# Redesigning a minibinder for a DJ-1/PfpI domain-containing protein

The target, a DJ-1/PfpI domain-containing protein: MRIALIILAQQGFQDHEYEGTRKGLVDAGFSIVIGSKKKGECTGKFGGRVDATVALKDVKVTDYDRIGFIGGPGAAAYASDHEALKIANDTVRANIPLGAICIAPTILAKARVLENRKATVWDDGQRTQINMLEDMGVIYTGDTVTVDGLIVTGNGPEAAEEFGRAFASLGMS

The starting minibinder: MKFKSYDDYLNFFFFRAENEDDITLEEFKKYAKEGKKYKKEMTEDFRKFFEEAMEKKLKKLLKKEKKK

Co-folded model of the target and the binder:
Amino acid sequence: MRIALIILAQQGFQDHEYEGTRKGLVDAGFSIVIGSKKKGECTGKFGGRVDATVALKDVKVTDYDRIGFIGGPGAAAYASDHEALKIANDTVRANIPLGAICIAPTILAKARVLENRKATVWDDGQRTQINMLEDMGVIYTGDTVTVDGLIVTGNGPEAAEEFGRAFASLGMS
Amino acid sequence: MKFKSYDDYLNFFFFRAENEDDITLEEFKKYAKEGKKYKKEMTEDFRKFFEEAMEKKLKKLLKKEKKK
């Protein structure tokens, strides 16, 4: 059985990004584990409620077949959270597929796993996240979904189903 | 500064609040004030979260201003 870890902000995760990502993984036969800063309830930006069964501090990346970060305004805090950054870095070092959607690619950039790699990210119209990625040496694509090796990024909730399908397919060529 | 949507504003605001140390107190107050027109779109739980994040960052910036 293949297990996917989906990481949500404790508060303010993007409900539609979560659902679209989860759908792609479940359709491909993955079992889902939910992680967040602490075990317990996560609340979405639009009122969804999902329980996290693993805290970030307890994540062992080798327990999972792929790991994904969901966006939303609450996920912005993970780009400055050493535990989240360590998970992203450890996942890449272990050659485990890694995904991030919306503002969550900023987490990957801060974990220094996107240097000289292609990625997309949320465009807030001010280039806030885009400029940060480019300053970190990321090749910003502007695509809805970008795949570069075992890393997939998506640019927001409208990309969620395409992102989920691409994420579930990583490493299966 | 003008945002096309509530989502653009929120992602801009939270990213800068959580990750940027060089935002000035005046810039932050301006961005926080801009958010007032979106409060009707927030669920009650999310509004409380937004207000807590705003207060936390404001406290940090006020401490930083006093050190300068």

Every structure and outcome below was computed, and no affinity was measured.

Step 1. Honestly, the M1Y, F49T mutant looked like a big step backward in the predictions. Binder M1 had only grazed target Q126, while F49, on the binder's third helix, had rested against target Q11 and G74. The mutant could not be placed on the target with confidence. Trading a broad ring for a small polar side chain may have removed a support, but the two substitutions could not be judged separately.

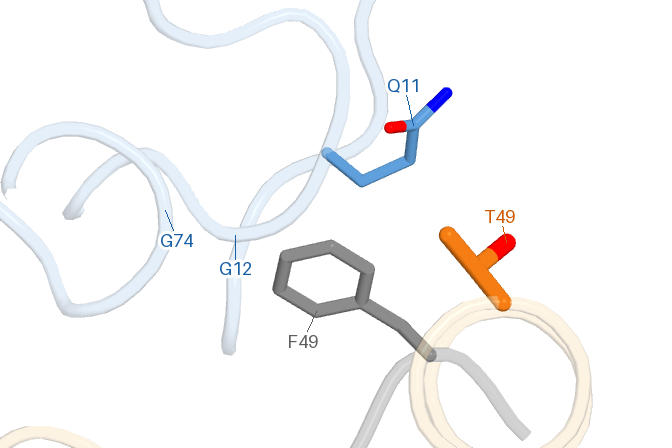
F49T near target Q11, G12 and G74, with the old side chain in gray, the new one in orange and target residues in blue. Only one of the repeated predictions is pictured each time, with dashes for its possible hydrogen bonds; the discussion ignores those that don't recur across predictions.

Step 2. The F3I, Y6W variant's predicted grip on the target was far looser than before. F3, in the binder's opening loop, had leaned on target Q126, and Y6, on its first helix, had lain against target K45. No reliable pose emerged, so there were no new contacts to show whether the branched isoleucine, the larger tryptophan or both were responsible.

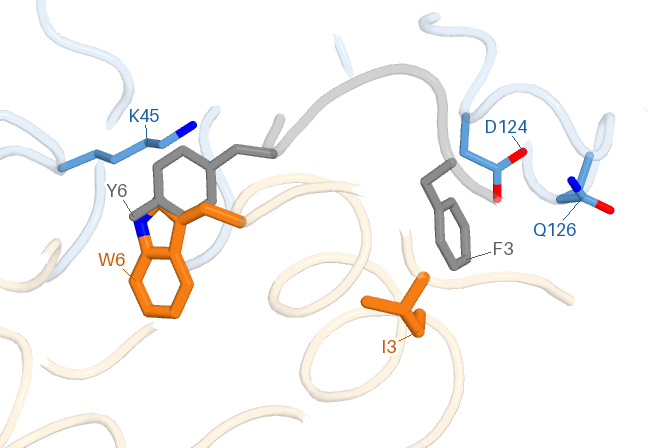
F3I and Y6W with target K45, D124 and Q126.

Step 3. Next came N11Q, and predicted binding worsened. Binder N11, on the first helix, had touched target I103 and W122 and made a backbone hydrogen bond with target Q129. The longer glutamine also reached target G72 and P73, but that bond disappeared, as did the contact between binder Y6 and target K45. Pushing a polar amide further into these largely nonpolar surroundings was probably a poor trade.

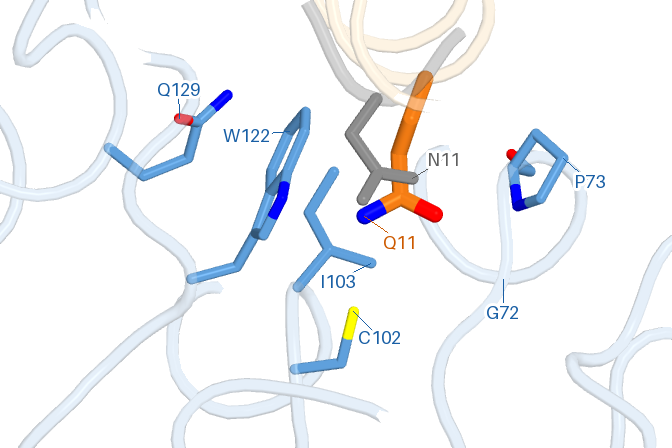
N11Q among target G72, P73, C102, I103, W122 and Q129.

Step 4. Following F49Y, the modelled complex showed severely impaired binding. The binder's ring still met target Q11 but no longer touched G74, and binder E18 lost its backbone hydrogen bond with target S80. Tyrosine adds only a hydroxyl, which suggested that this spot had little room for extra length or polarity.

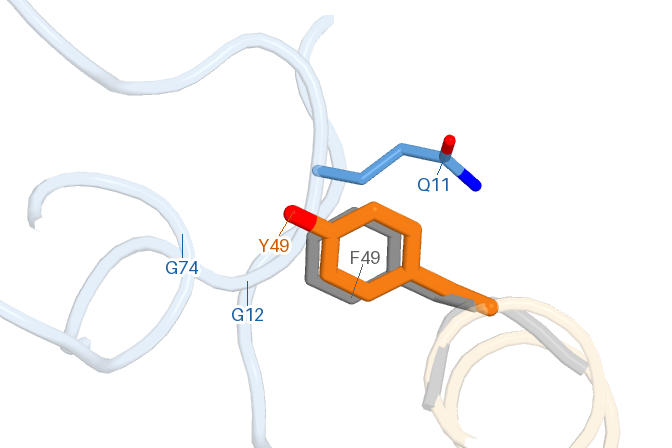
F49Y beside target Q11, G12 and G74.

Step 5. With N11L in place, the target was predicted to be engaged better than by the running best. Leucine kept the contacts with target I103 and W122 and the backbone hydrogen bond with Q129, and added G72, P73 and C102. Filling this pocket with hydrocarbon apparently outweighed the loss of hydrogen bonds from binder D8 to target W122 and from binder E18 to target S80. This design became the running best.

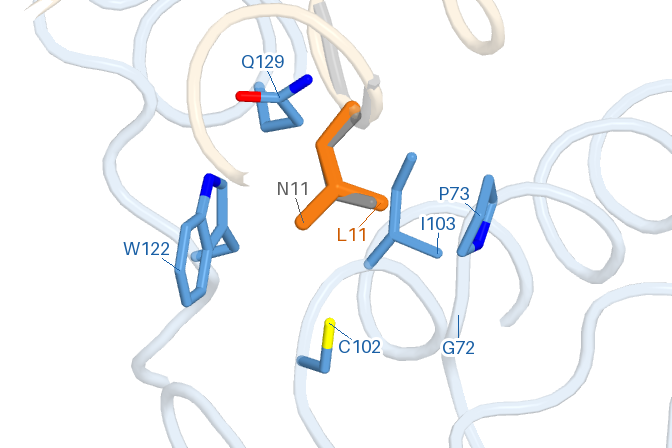
N11L among target G72, P73, C102, I103, W122 and Q129.

Step 6. For this binder, L11A together with L58E greatly hindered predicted binding. Alanine held on to target W122 and the Q129 backbone bond but fell short of G72, P73, C102 and I103. Binder position 58, on the third helix, had no lasting contact with the target in either form. The emptied pocket was a likely cause, although the new glutamate could also have unsettled the binder's fold.

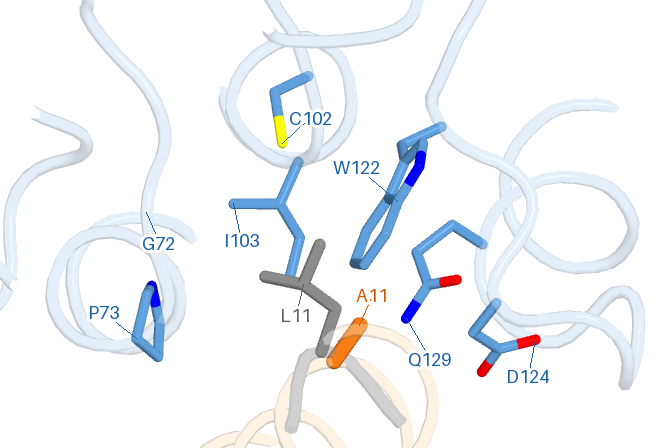
L11A with target G72, P73, C102, I103, W122 and Q129.

Step 7. The F14L mutant looked like a step backward in the model. Leucine, on the binder's first helix, touched target P73 just as phenylalanine had, while binder L11 slipped away from target C102. Flat aromatic rings stack well against proline, so leucine may have made a poorer version of the same contact.

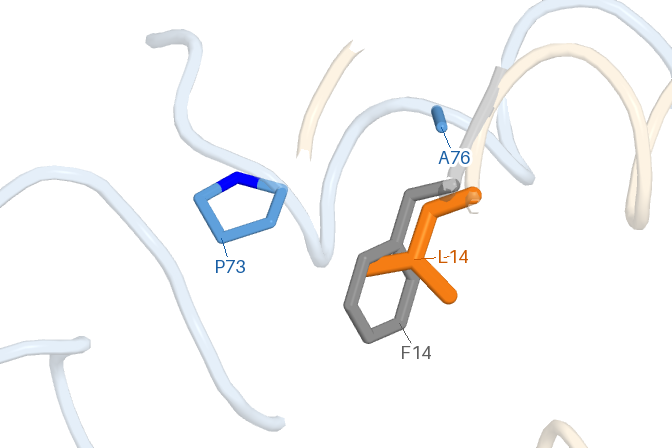
F14L next to target P73 and A76.

Step 8. The F14Y variant's computed hold on the target was much looser than before. Tyrosine kept target P73 and also reached G74 and A76. Elsewhere, binder F15 gained target A76, but binder L10 lost target K45, L11 lost C102 and E18 lost A76. The hydroxyl may have crowded the target helix and shifted the binder, so a ring alone did not seem to be enough here.

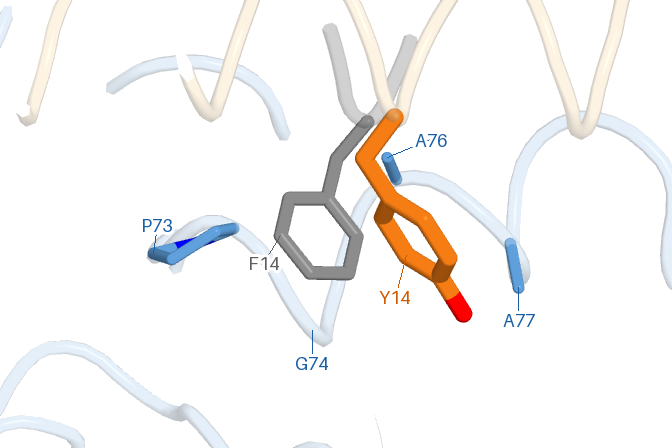
F14Y against target P73, G74, A76 and A77.

Step 9. Y6W was then tried alone, and predicted binding held. Tryptophan stayed against target K45 and extended to target F46, while binder L10 lost touch with K45. The larger ring seemed to redistribute contacts without net benefit, and it was not kept. Its harmlessness here cast suspicion on F3I in step 2, though that step had used an earlier design.

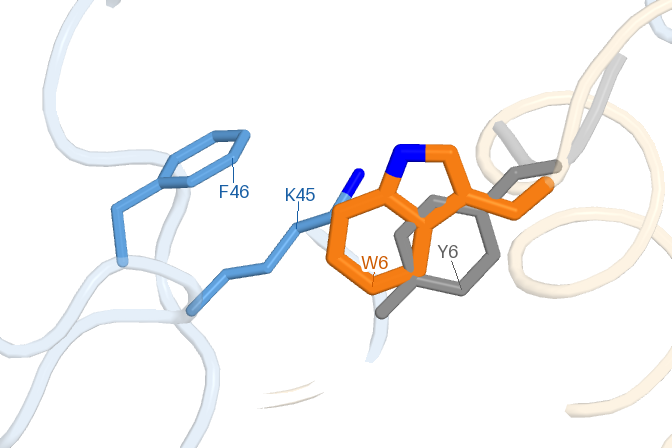
Y6W beside target K45 and F46.

Step 10. Following F12S, the complex showed impaired binding in the prediction. F12, on the binder's first helix, had covered target D124 and Q126. Serine touched and hydrogen-bonded to D124 but gave up Q126. Binder D8 regained its hydrogen bond with target W122, while binder M1 left Q126 and L11 lost its backbone bond with target Q129. In this design, the new bonds apparently did not cover the losses.

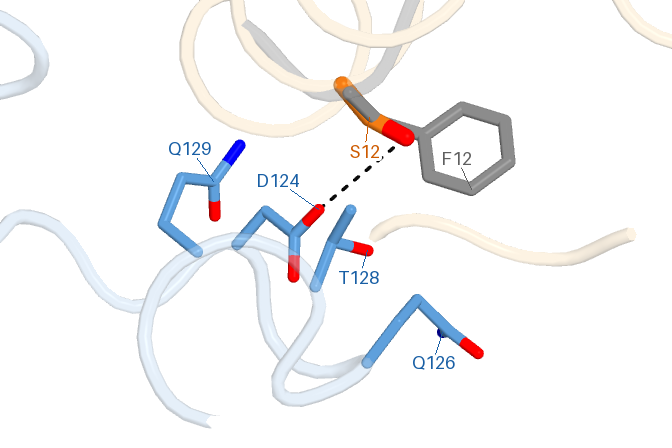
F12S with target D124, Q126, T128 and Q129.

Step 11. With L11I in place, the modelled binder engaged the target about as well as the running best did. Isoleucine retained target G72, P73, I103 and W122 but lost C102 and the Q129 backbone bond, while binder D8 recovered its hydrogen bond with W122. A nonpolar side chain of the right size seemed to matter more than its exact branching. Leucine stayed.

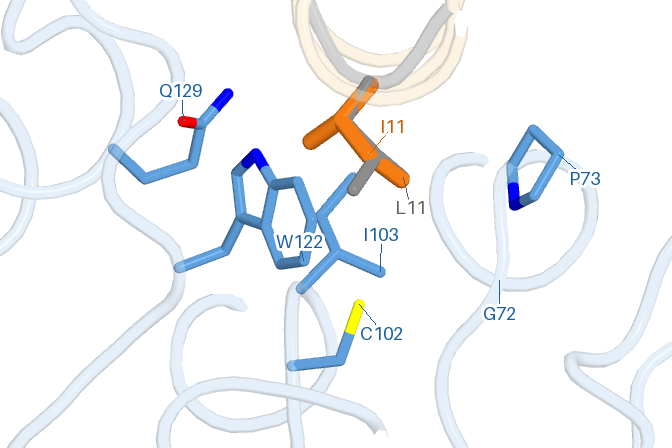
L11I among target G72, P73, C102, I103, W122 and Q129.

Step 12. For this binder, Y6E combined with L62E helped predicted binding. Where tyrosine had simply lain against target K45, glutamate formed a salt bridge with it. Binder position 62, on the third helix, stayed clear of the target, and binder N19 lost its hydrogen bond to the backbone of target S80. Charge pairing was an appealing explanation, but an indirect effect of L62E could not be excluded. Both substitutions entered the running best.

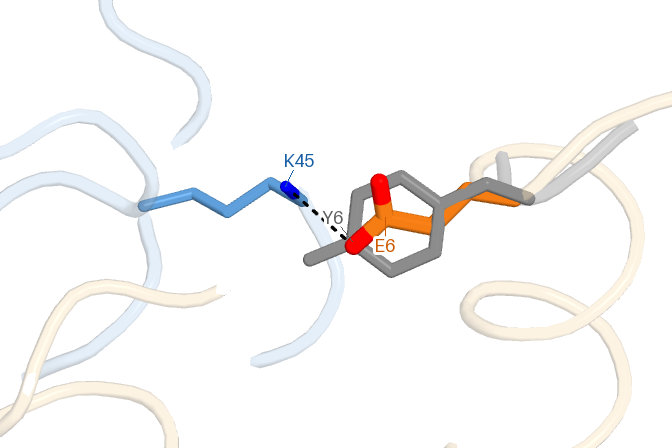
Y6E beside target K45.

Step 13. Honestly, the D8N mutant looked like a wash in the calculations. Asparagine, on the binder's first helix, touched target D124 as aspartate had, and binder N19 regained its bond to the backbone of target S80. Removing a negative charge next to an acidic residue might have been expected to help, but charge seemed to matter little here. D8 was retained.

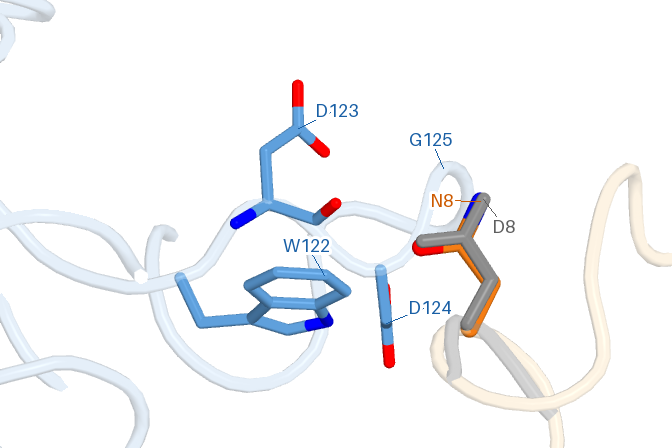
D8N near target W122, D123, D124 and G125.

Step 14. F14L returned on the updated design, and its predicted grip was looser than the running best's. Leucine again touched target P73. Binder F15 gained target Q129 and N19 regained the S80 backbone bond, while E18 lost target A76. The surrounding shifts differed from those in step 7, which pointed to the missing ring as the common cause.

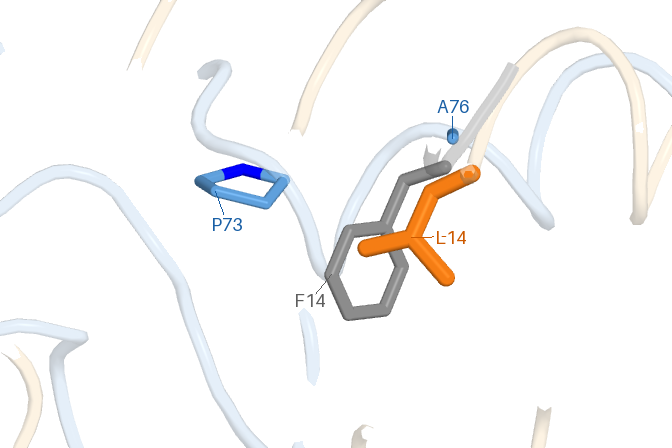
F14L on the updated design, with target P73 and A76.

Step 15. Next were L11V and F12L together, and computed binding worsened sharply. Valine kept target P73, I103 and W122 but lost G72, C102 and the Q129 backbone bond. Leucine at binder position 12 kept target D124 and exchanged Q126 for W122 and T128. Binder F3 also left Q126, and D7 left W122. Valine may have underfilled the pocket, but the neighboring substitution could have contributed too.

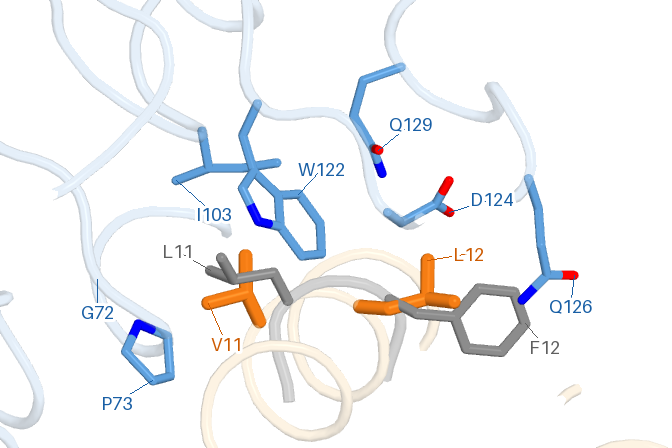
L11V and F12L with target G72, P73, I103, W122, D124, Q126 and Q129.

Step 16. Following K2F and F3V, the complex showed heavily impaired predicted binding. Binder K2 had made a backbone hydrogen bond with target Q126, and F3 had rested on the same residue. Neither replacement kept a consistent contact with the target. The opening loop appeared to be a useful anchor, though neither substitution could be blamed alone.

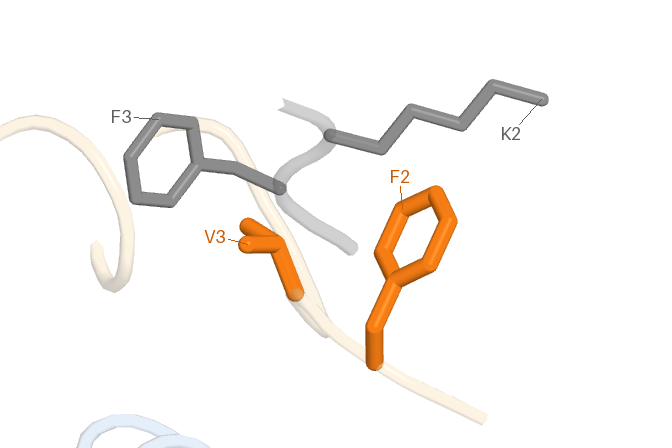
K2F and F3V, with the old binder laid onto the new pose and no target residue close enough to be drawn.

Step 17. With F12S in place once more, the target was predicted to be engaged better than by the running best. This time serine left target D124 and Q126 and hydrogen-bonded to T128. Binder R16 also met T128, D8 bonded to target W122, N19 recovered the S80 backbone bond, and L11 kept its Q129 bond, although M1 left Q126. The design differed from that of step 10 only by Y6E and L62E, which may have let the helix settle differently, but the contacts did not reveal how. F12S was carried forward.

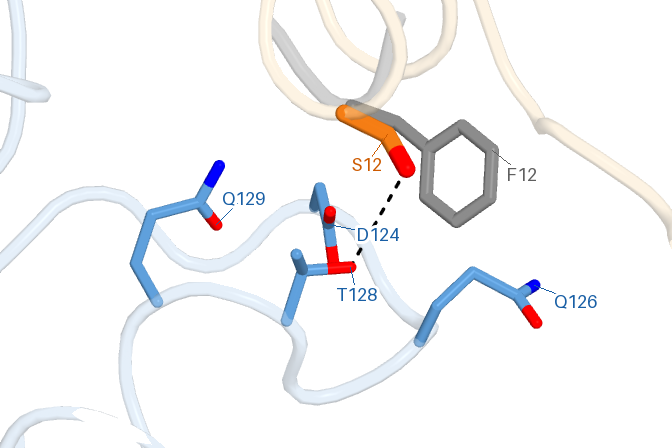
F12S on the updated design, with target D124, Q126, T128 and Q129.

Step 18. For this binder, F15Y was neutral for predicted binding. Tyrosine, on the first helix, met target I103, T106, T128 and M132, exactly as phenylalanine had. This patch mixes nonpolar side chains with threonines, which may explain why it tolerated a hydroxyl when the sites around binder positions 14 and 49 did not. F15 was kept.

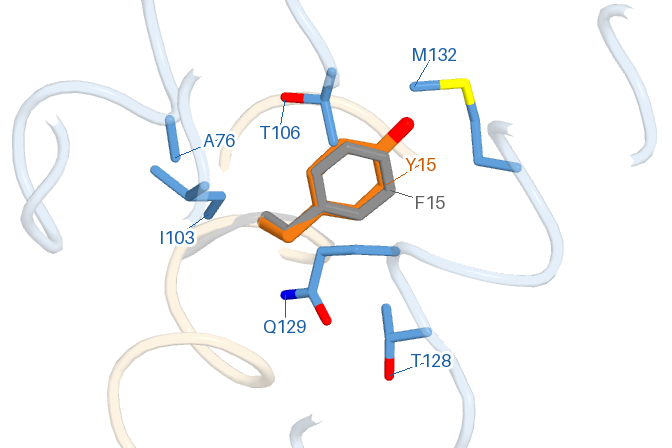
F15Y against target I103, T106, T128 and M132.

The best design overall came from step 17 and carried Y6E, N11L, F12S and L62E. It was predicted to bind far better than the starting design, with a confidently modelled interface.

Its sequence: MKFKSEDDYLLSFFFRAENEDDITLEEFKKYAKEGKKYKKEMTEDFRKFFEEAMEKKLKKLEKKEKKK

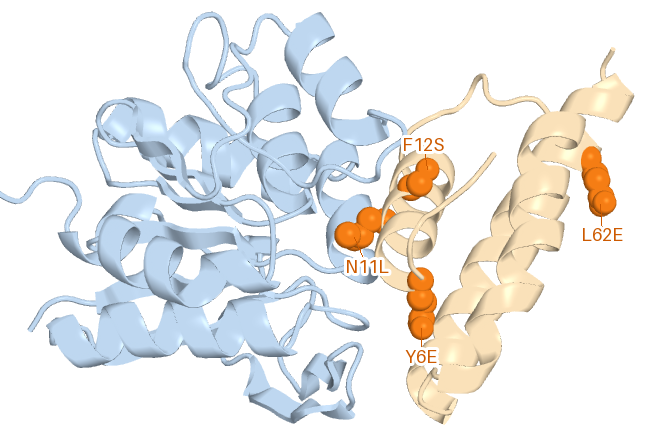
The final complex, with the target in pale blue, the binder in pale orange and the side chains that differ from the start as orange spheres.

So what did this target want? The predictions favored a first helix that put leucine or isoleucine at binder position 11, filling the pocket lined by target G72, P73, I103 and W122. They favored phenylalanine at binder position 14, against target P73, and at position 49, against target Q11 and G74. Position 15 accepted either phenylalanine or tyrosine on the patch around target I103 and M132.

Around that core, the predictions favored polar partners. Glutamate at binder position 6 paired with target K45, though it was only tested alongside L62E. Serine at position 12 bonded to target T128, but helped only once those two substitutions were present. Position 8 took aspartate or asparagine. The final model also retained contacts that no substitution had tested, including binder N19 with target A76 and S80, binder D45 with target R49, and binder F46 with target G12, K45 and P73.

The predictions argued against an amide at binder position 11, leucine at 14, and tyrosine at 14 or 49. On weaker evidence from paired substitutions, they also disfavored shrinking position 11 to alanine or valine, and disturbing binder K2 and F3 where they met target Q126.